Mutating a minibinder against the arginine repressor

An arginine stands on one helix of the target, the arginine repressor, with leucines as its close neighbours. That helix, a second one near the end of the chain and several loops formed the site for a 68-residue, three-helix minibinder. All structures and binding effects described here were predicted by computation, and none was measured in an experiment.

Target sequence: MTENLTRAFKELLNQERFGSQSEIVDALKKQGFTGINQSKISRMLSKFGAVRTRNTKMEMVYCLPNELSVPNTSSPLKNLVLDVDHNAMLIVIKTTPGAAQLIARLLDSIGKSEGILGTIAGDDTIFVTPTNNKPIDELLQNIQRLFENTL

Starting binder: QRRFSLEDLIRLAELDIEEFERYDNEDIRRAARRARRMLEELKRDPTDERLERFVVYMNSLFNLARRQ

This is the structural model for those sequences.
Amino acid sequence: MTENLTRAFKELLNQERFGSQSEIVDALKKQGFTGINQSKISRMLSKFGAVRTRNTKMEMVYCLPNELSVPNTSSPLKNLVLDVDHNAMLIVIKTTPGAAQLIARLLDSIGKSEGILGTIAGDDTIFVTPTNNKPIDELLQNIQRLFENTL
Amino acid sequence: QRRFSLEDLIRLAELDIEEFERYDNEDIRRAARRARRMLEELKRDPTDERLERFVVYMNSLFNLARRQ
């Protein structure tokens, strides 16, 4: 029973879809754990060392550190990329401090054939400009996929 | 389209380090040799902490090389 709850909890966090404790409570209740509440979830998050990270949709969600989570095939680089968004002409990527230049080099390595015309990187920010033939929202999705393991 | 892997990052960083090791600037060559030691440690035990430290150090190396 407690083992089943713990397993279900860890499986939920491995999905990287839940940004609030109330969402985790609701998901577990839907699986039949009707006695769960937010106080219990808060203690479980602390007990298992859960952290916040960005998922494939660039939402801040709870996840478990690798040593405590169910193994997944997510890119190990995903924790370096904090946000990917765009305006009409530029994709803007936020990274952890000091990661932008190397991440931008990875993006440049795939080149114009994938819609990347160029990049400029600072310490924690990358600007990416698409080629004329690549819709910017499509390029955004491709960049998100490059740094995440999708289903 | 394939995902970027840690190995992709390591390969690109190693190429940059090789180039910096040949720079006509002693400070850059010394920094590149330290980056290589950090890269080899990351290859042996690729923890998130080692990856983050390595990436931050490479950022400093890129900045140093840009100023010459």

In the starting model, the binder's N-terminal loop lay by the target's Leu146 and Phe147, its first helix ran past the target's Arg105 and Leu106, and its third helix faced the target's Gly98 to Leu102. Each mutant was made from the running best and compared with it. Mutations always refer to the binder.

1. N63S made the modelled interaction weaker. Asn63, on the binder's third helix, had formed a hydrogen bond with the target's Gln101, whereas serine only grazed that residue. Serine can make hydrogen bonds too, but its hydroxyl sits closer to the backbone and probably could not span the gap. The starting design remained the running best.

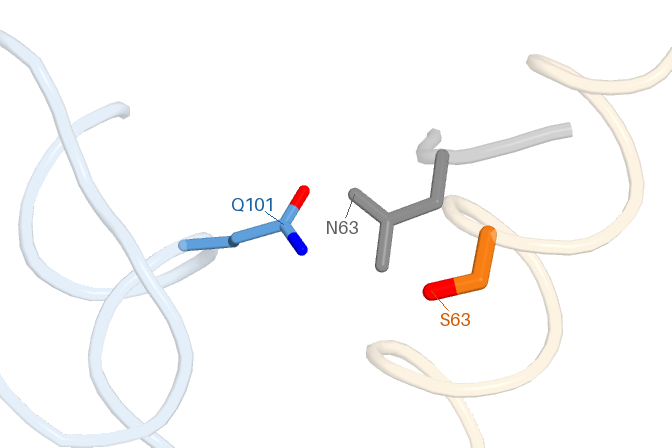
N63S beside the target's Gln101, with the old side chain in gray, the new one in orange and target residues in blue. Dashes in these pictures mark polar contacts in a single prediction; the description keeps to bonds found in a majority of the models.

2. D8N and D48E together gave a far poorer predicted binder. On the first helix, Asp8 had only skimmed the target's Leu106, while Asn8 rested against it and hydrogen-bonded to the target's Ser109. On the third helix, Glu48 turned a marginal contact with the target's Asn79 into a hydrogen bond and also reached its Pro76. The binder moved, however. Its Arg3 found new partners in the target's Ile110 and Ser113, but its Phe4 lost a backbone hydrogen bond to the target's Leu146, and its Leu9 left the target's Leu77. Those losses may have outweighed the gains, though neither mutation could be blamed individually. Both were dropped.

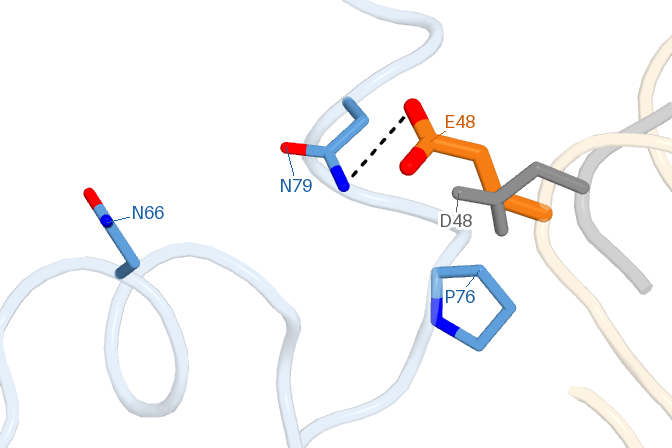
D48E with the target's Asn66, Pro76 and Asn79.

3. With F4M, the modelled interface deteriorated sharply. Phe4, in the binder's N-terminal loop, had nestled among the target's Leu106, Leu107, Ile110, Leu146 and Phe147, with its backbone bonded to that of Leu146. The methionine mutant could not be placed reliably on the target, so its contacts were unknown. Methionine is hydrophobic but slender and flexible, and it presumably could not fill this pocket as a rigid ring did. Phe4 stayed.

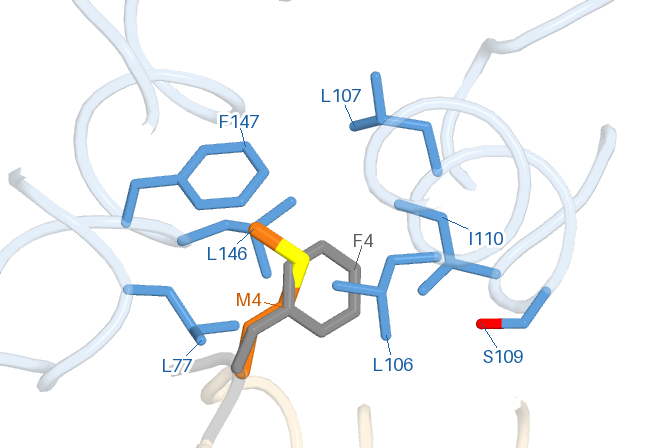
F4M, overlaid on the earlier design's pose, among the target's Leu77, Leu106, Leu107, Ile110, Leu146 and Phe147.

4. The R66I mutant was predicted to bind more weakly. Arg66, near the end of the binder's third helix, had donated a hydrogen bond to the target's Gln101. Isoleucine, short and without a polar group, hardly met that residue, and the bond between the binder's Asn59 and the target's Asp123 disappeared as well. This polar corner seemed to need a long donor, and the mutation was set aside.

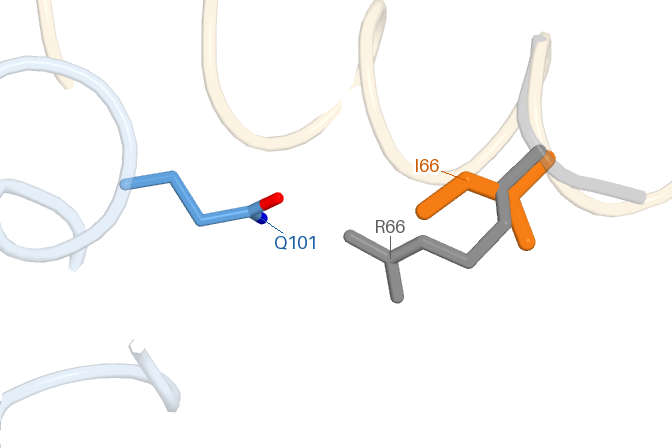
R66I near the target's Gln101, with the old binder overlaid on the new pose.

5. R2A with F4V made the modelled interaction much weaker. In the binder's N-terminal loop, Arg2 had only brushed the target's Leu146, and Ala2 settled against its Glu114 instead. Val4 kept the backbone bond and most of the pocket contacts of Phe4, exchanging the target's Leu107 for Leu77. A small side chain can touch the walls of a pocket without filling it, which would fit the earlier methionine result, but a contribution from R2A could not be excluded. Neither was kept.

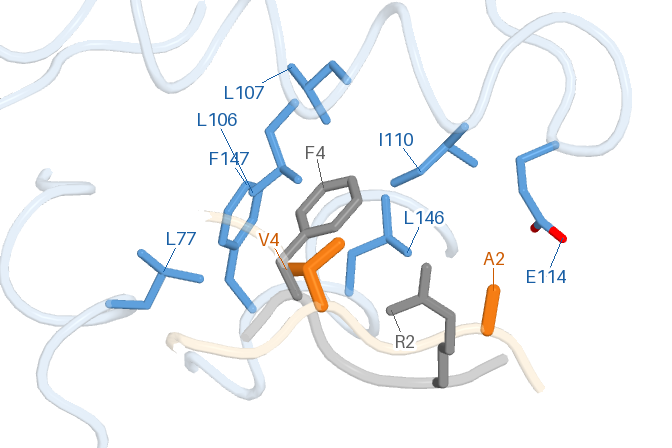
F4V and R2A with the target's Leu77, Leu106, Leu107, Ile110, Glu114, Leu146 and Phe147.

6. D16E made the modelled interaction stronger. Asp16, on the binder's first helix, had lain against the target's Arg105 and formed a salt bridge with it, and Glu16 did the same. The contacts alone therefore did not explain the gain. One possibility was that the extra methylene let the carboxylate meet the guanidinium group at a more comfortable angle; glutamate also tends to suit a helix better than aspartate. This mutant became the running best.

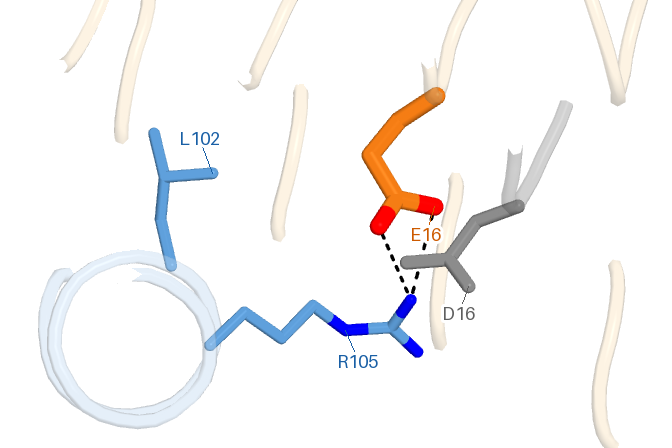
D16E beside the target's Leu102 and Arg105.

7. I28V left predicted binding essentially unchanged. Position 28 lay on the binder's second helix, and neither isoleucine nor valine had any lasting contact with the target. Removing one methyl group away from the interface apparently mattered little, and the running best kept Ile28.

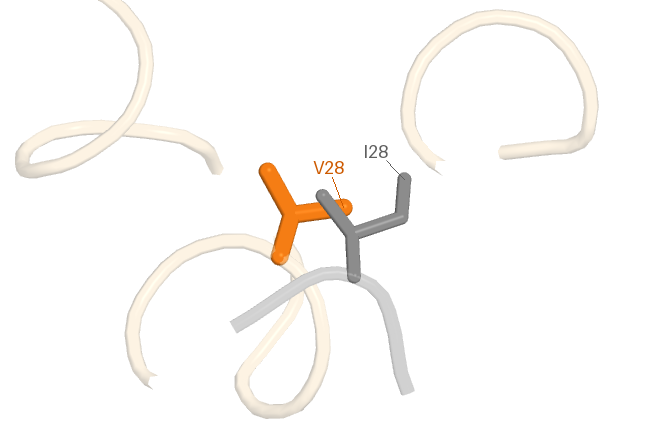
I28V, with no target residue near enough to be drawn.

8. After R11K, the modelled interface was about as good as before. Although position 11 belonged to the binder's first helix, neither side chain engaged the target consistently. The exchange also preserved a long, positively charged residue, so there was little reason for the interface to respond. It was not carried forward.

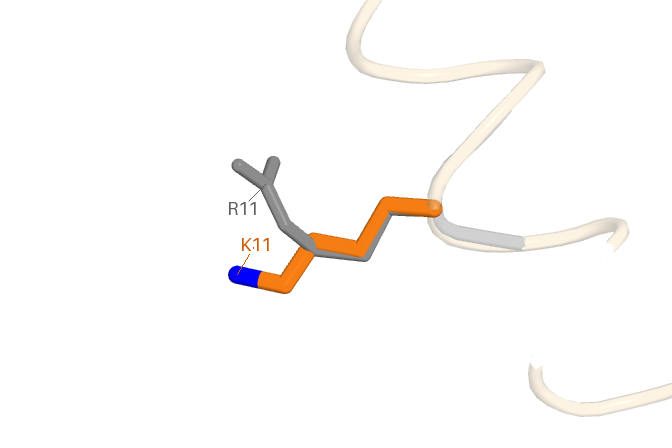
R11K, with the old binder overlaid on the new pose and no target residue near enough to be drawn.

9. F62D yielded a much poorer predicted binder. From the binder's third helix, Phe62 had covered the target's Gln101, Leu102 and Arg105. Aspartate lost Leu102 and scarcely reached the other two, forming no salt bridge despite the nearby arginine. The binder's Asn59 and Asn63 also lost their hydrogen bonds to the target's Gln101, and a new contact between the binder's Val55 and the target's Leu102 did not compensate. The ring probably both buried nonpolar surface and steadied the polar bonds around it, and it was retained.

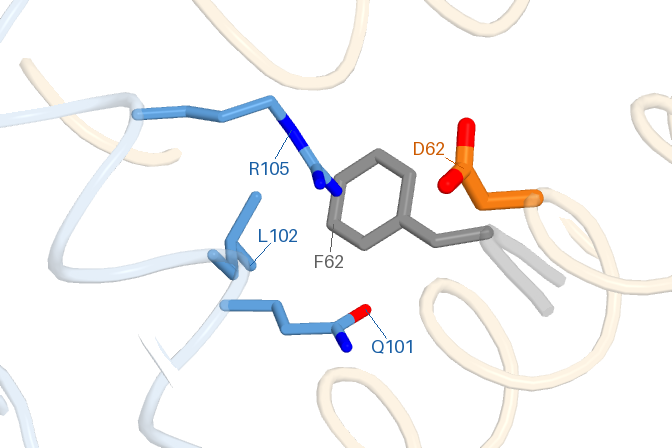
F62D facing the target's Gln101, Leu102 and Arg105.

10. Q1S made no appreciable difference to the modelled interaction. At the binder's N-terminal tip, Gln1 had glancing contacts with the target's Asn142 and Arg145, and serine kept only the latter. The binder's Arg3 also came away from the target's Glu148. These peripheral contacts seemed to contribute little, and the running best was left as it was.

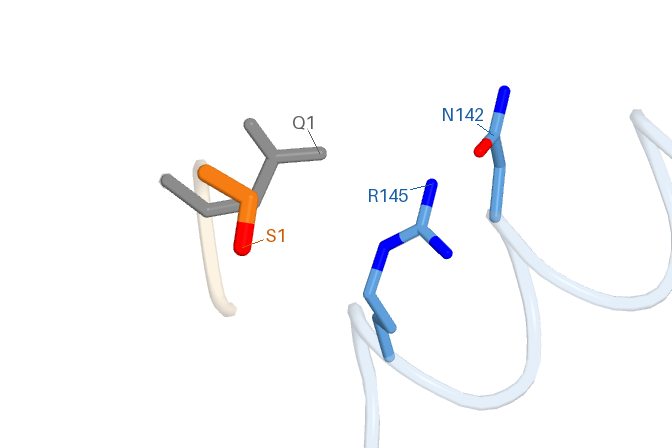
Q1S near the target's Asn142 and Arg145.

11. The double mutant carrying S5A and F62L was predicted to bind far more weakly. In the binder's N-terminal loop, alanine grazed the target's Leu77 just as serine had. Leu62 still lay against the target's Gln101 and Arg105, but lacked the contact Phe62 had made with its Leu102, and the binder sat differently. Position 62 was the likelier cause, although it was not isolated here. Taken with the aspartate result, this suggested that the position needed the breadth of a ring as well as hydrophobicity. Both mutations were discarded.

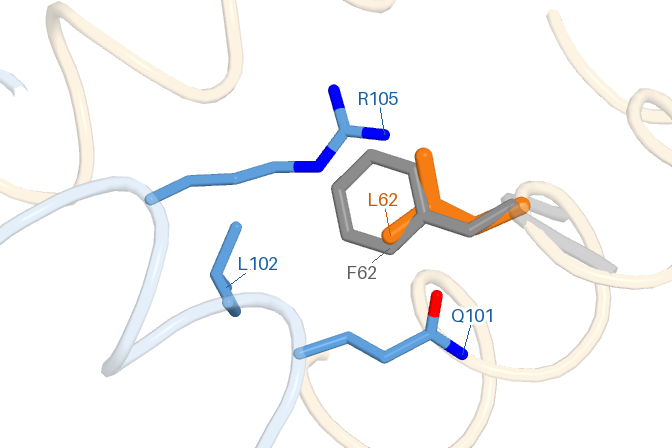
F62L against the target's Gln101, Leu102 and Arg105.

12. E16Q caused the modelled interface to deteriorate. Glutamine is nearly the same shape as glutamate, and from the binder's first helix it still lay along the target's Arg105. The salt bridge, though, became an ordinary hydrogen bond. Since shape was preserved, the negative charge itself appeared to matter, and Glu16 remained.

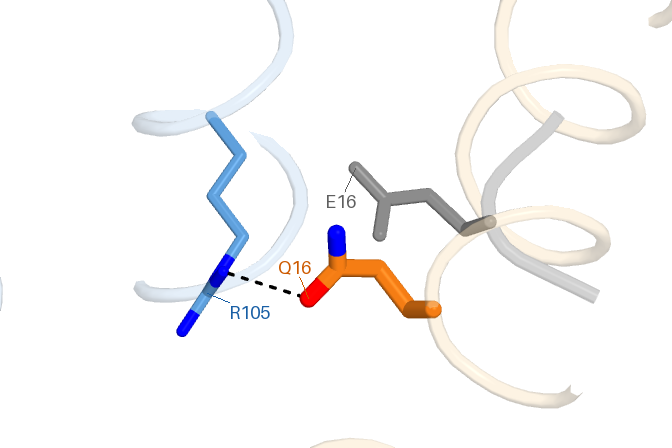
E16Q beside the target's Arg105.

13. Combining L6R with E16M made the modelled interaction far weaker. Leu6, at the start of the binder's first helix, had been in slight contact with the target's Leu77, while Glu16 had held the salt bridge to its Arg105. No dependable binding arrangement emerged for the mutant. Methionine offers arginine neither a charge nor a good hydrogen bond, which probably hurt, but placing a charge near the target's Leu77 may have done so too. The pair was rejected.

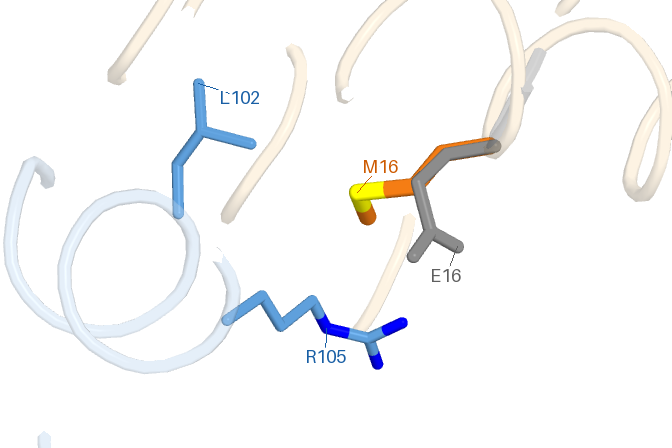
E16M, overlaid on the earlier design's pose, near the target's Leu102 and Arg105.

14. L12M gave a poorer predicted binder. Leu12, on the binder's first helix, had rested on the target's Arg105 and Leu106. Methionine kept Arg105 but traded Leu106 for Leu102. A compact, branched side chain may have fitted over Leu106 better than a long, flexible one, and the mutation was not adopted.

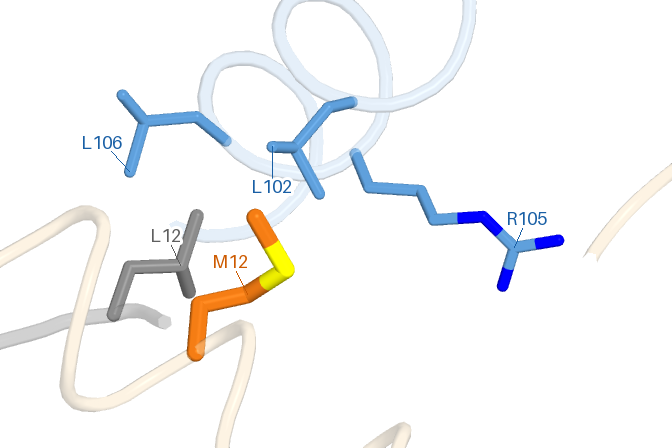
L12M with the target's Leu102, Arg105 and Leu106.

15. With L12V and V56R, the modelled interface improved. Val12 kept leucine's contacts with the target's Arg105 and Leu106, and the binder's adjacent Ala13 now reached the target's Leu102. On the third helix, Arg56 only skirted the target's Pro97 and Gly98, as valine had. The binder's Asp48 lost a hydrogen bond it had been making to the target's Asn79. A smaller branched residue at position 12 may have let the first helix settle closer, but the credit could not be divided between the mutations. Both entered the running best.

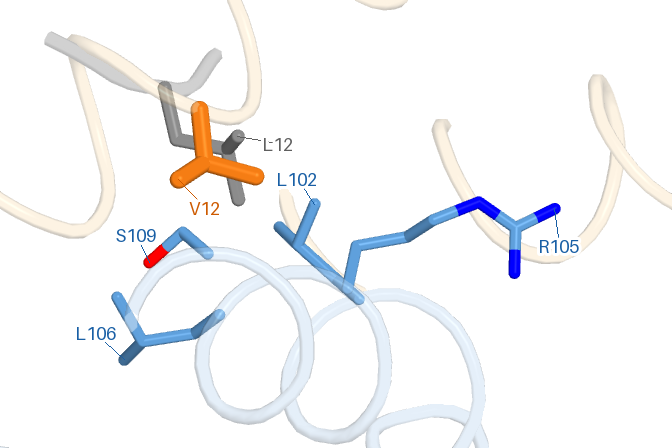
L12V with the target's Leu102, Arg105, Leu106 and Ser109.

16. F4W, R56F, M58F and N63H together produced a far poorer predicted binder. Trp4 kept the pocket contacts and backbone bond of Phe4 and added the target's Leu77. On the third helix, Phe56 stayed marginal, Phe58 pressed on the target's Leu102 where methionine had hardly reached, and His63 lost asparagine's hydrogen bond to the target's Gln101. The binder shifted, with its Ser5 and Leu6 gaining contacts at the target's Thr73 and Ser74. Meanwhile its Asn59 let go of the target's Gln101, its Phe62 of Leu102, and its Gln1 of Leu146. The added bulk may have pushed the binder out of register, though no single mutation was shown to be responsible. None was retained.

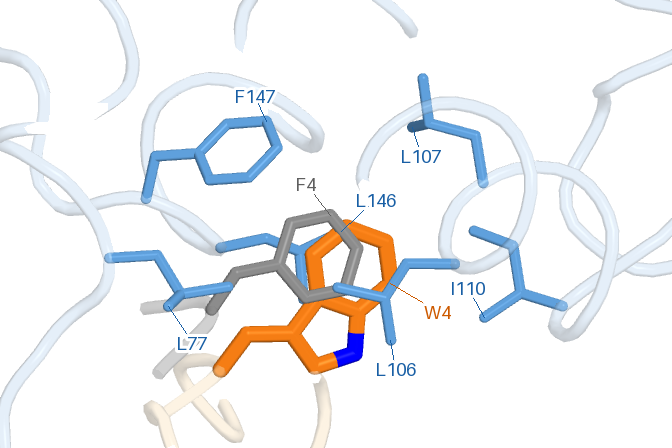
F4W among the target's Leu77, Leu106, Leu107, Ile110, Leu146 and Phe147.

17. The mutant bearing L6M, L9Y, E16Y and F62W was predicted to bind much more weakly. Previously, the binder's Leu6 had grazed the target's Leu77, Leu9 had bridged its Leu77 and Leu102, Glu16 had paired with its Arg105, and Phe62 had covered its Gln101, Leu102 and Arg105. The mutant's placement was too uncertain for new contacts to be read. Losing the acid while crowding larger rings into the interface was a plausible cause, but the effects could not be separated. The running best stood.

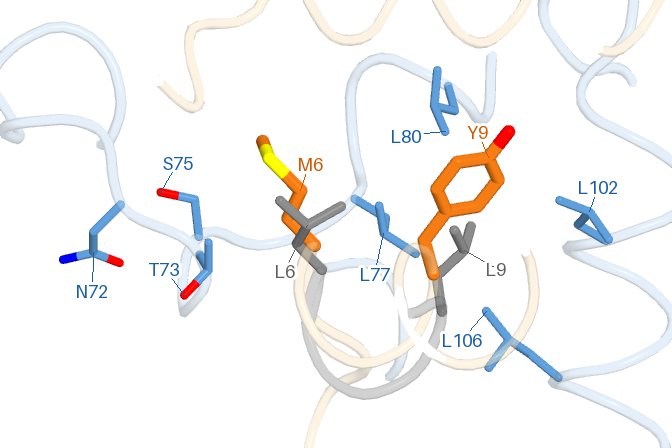
L9Y and L6M near the target's Asn72, Thr73, Ser75, Leu77, Leu80, Leu102 and Leu106.

18. S5D left the modelled interaction much the same. Like serine, aspartate at this position in the binder's N-terminal loop made only a passing contact with the target's Leu77. Exchanging one small polar residue for another seemed to gain and lose little, and the mutation was not taken up.

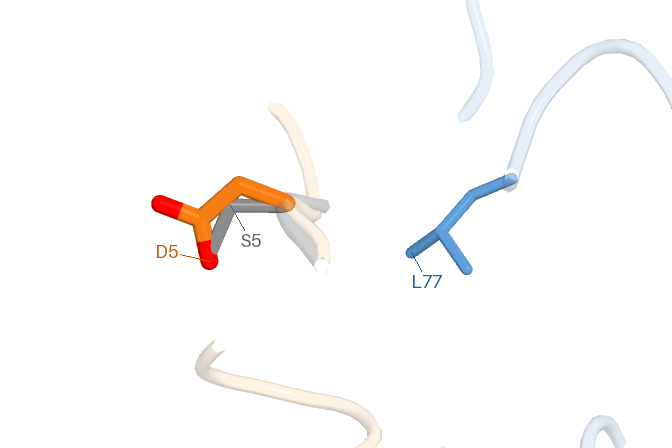
S5D near the target's Leu77.

19. R2P, S5Y, L15R and E52Q together gave a better predicted binder. Pro2 brushed the target's Leu146 as arginine had, and position 15, on the first helix, stayed clear of the target. Where Ser5 had hardly made contact, Tyr5 lay along the target's Ser74, Ser75 and Pro76 and reached its Arg17, forming a hydrogen bond there. On the third helix, Glu52 had lacked a steady partner, but Gln52 bonded to the target's Thr96 and the backbone of its Asn79. An amide can donate to a backbone carbonyl, which a carboxylate cannot. The binder's Phe4 also gained a backbone bond to the target's Leu77, and its Arg3 met the target's Pro76 and Leu146, while its Gln1 left the target's Asn142. Tyr5 and Gln52 looked the likeliest contributors, though neither was tested alone. All four mutations were carried forward.

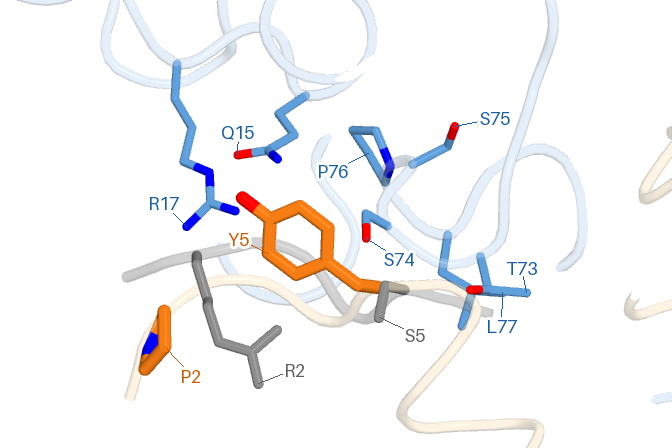
S5Y and R2P with the target's Gln15, Arg17, Thr73, Ser74, Ser75, Pro76 and Leu77.

That last mutant was the best design overall, differing from the start by R2P, S5Y, L12V, L15R, D16E, E52Q and V56R. Its interface was modelled with confidence, and it was predicted to bind far more tightly than the starting design.

Final binder: QPRFYLEDLIRVAEREIEEFERYDNEDIRRAARRARRMLEELKRDPTDERLQRFVRYMNSLFNLARRQ

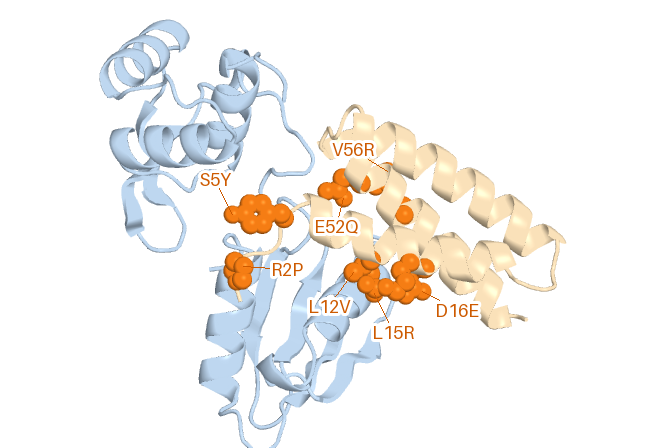
The final complex, with the target in pale blue, the binder in pale orange and the side chains that differ from the start as orange spheres.

Against this target, the predictions favored phenylalanine at two binder positions: 4, in the pocket lined by the target's Leu106, Leu107, Ile110, Leu146 and Phe147, and 62, over its Gln101, Leu102 and Arg105. They favored an acid at binder position 16, preferably glutamate, to pair with the target's Arg105, and a compact, branched hydrophobic residue at 12 to cover its Leu106. The binder's Asn63 and Arg66, alongside Asn59, supplied polar groups long enough to reach the target's Gln101. Tyrosine at binder position 5 and glutamine at 52 extended the interface onto the target's loops, although their support came from a combined mutant. The predictions disfavored shrinking either phenylalanine, neutralizing position 16, shortening the partners of Gln101 and introducing several bulky rings at once, even when such changes brought new contacts.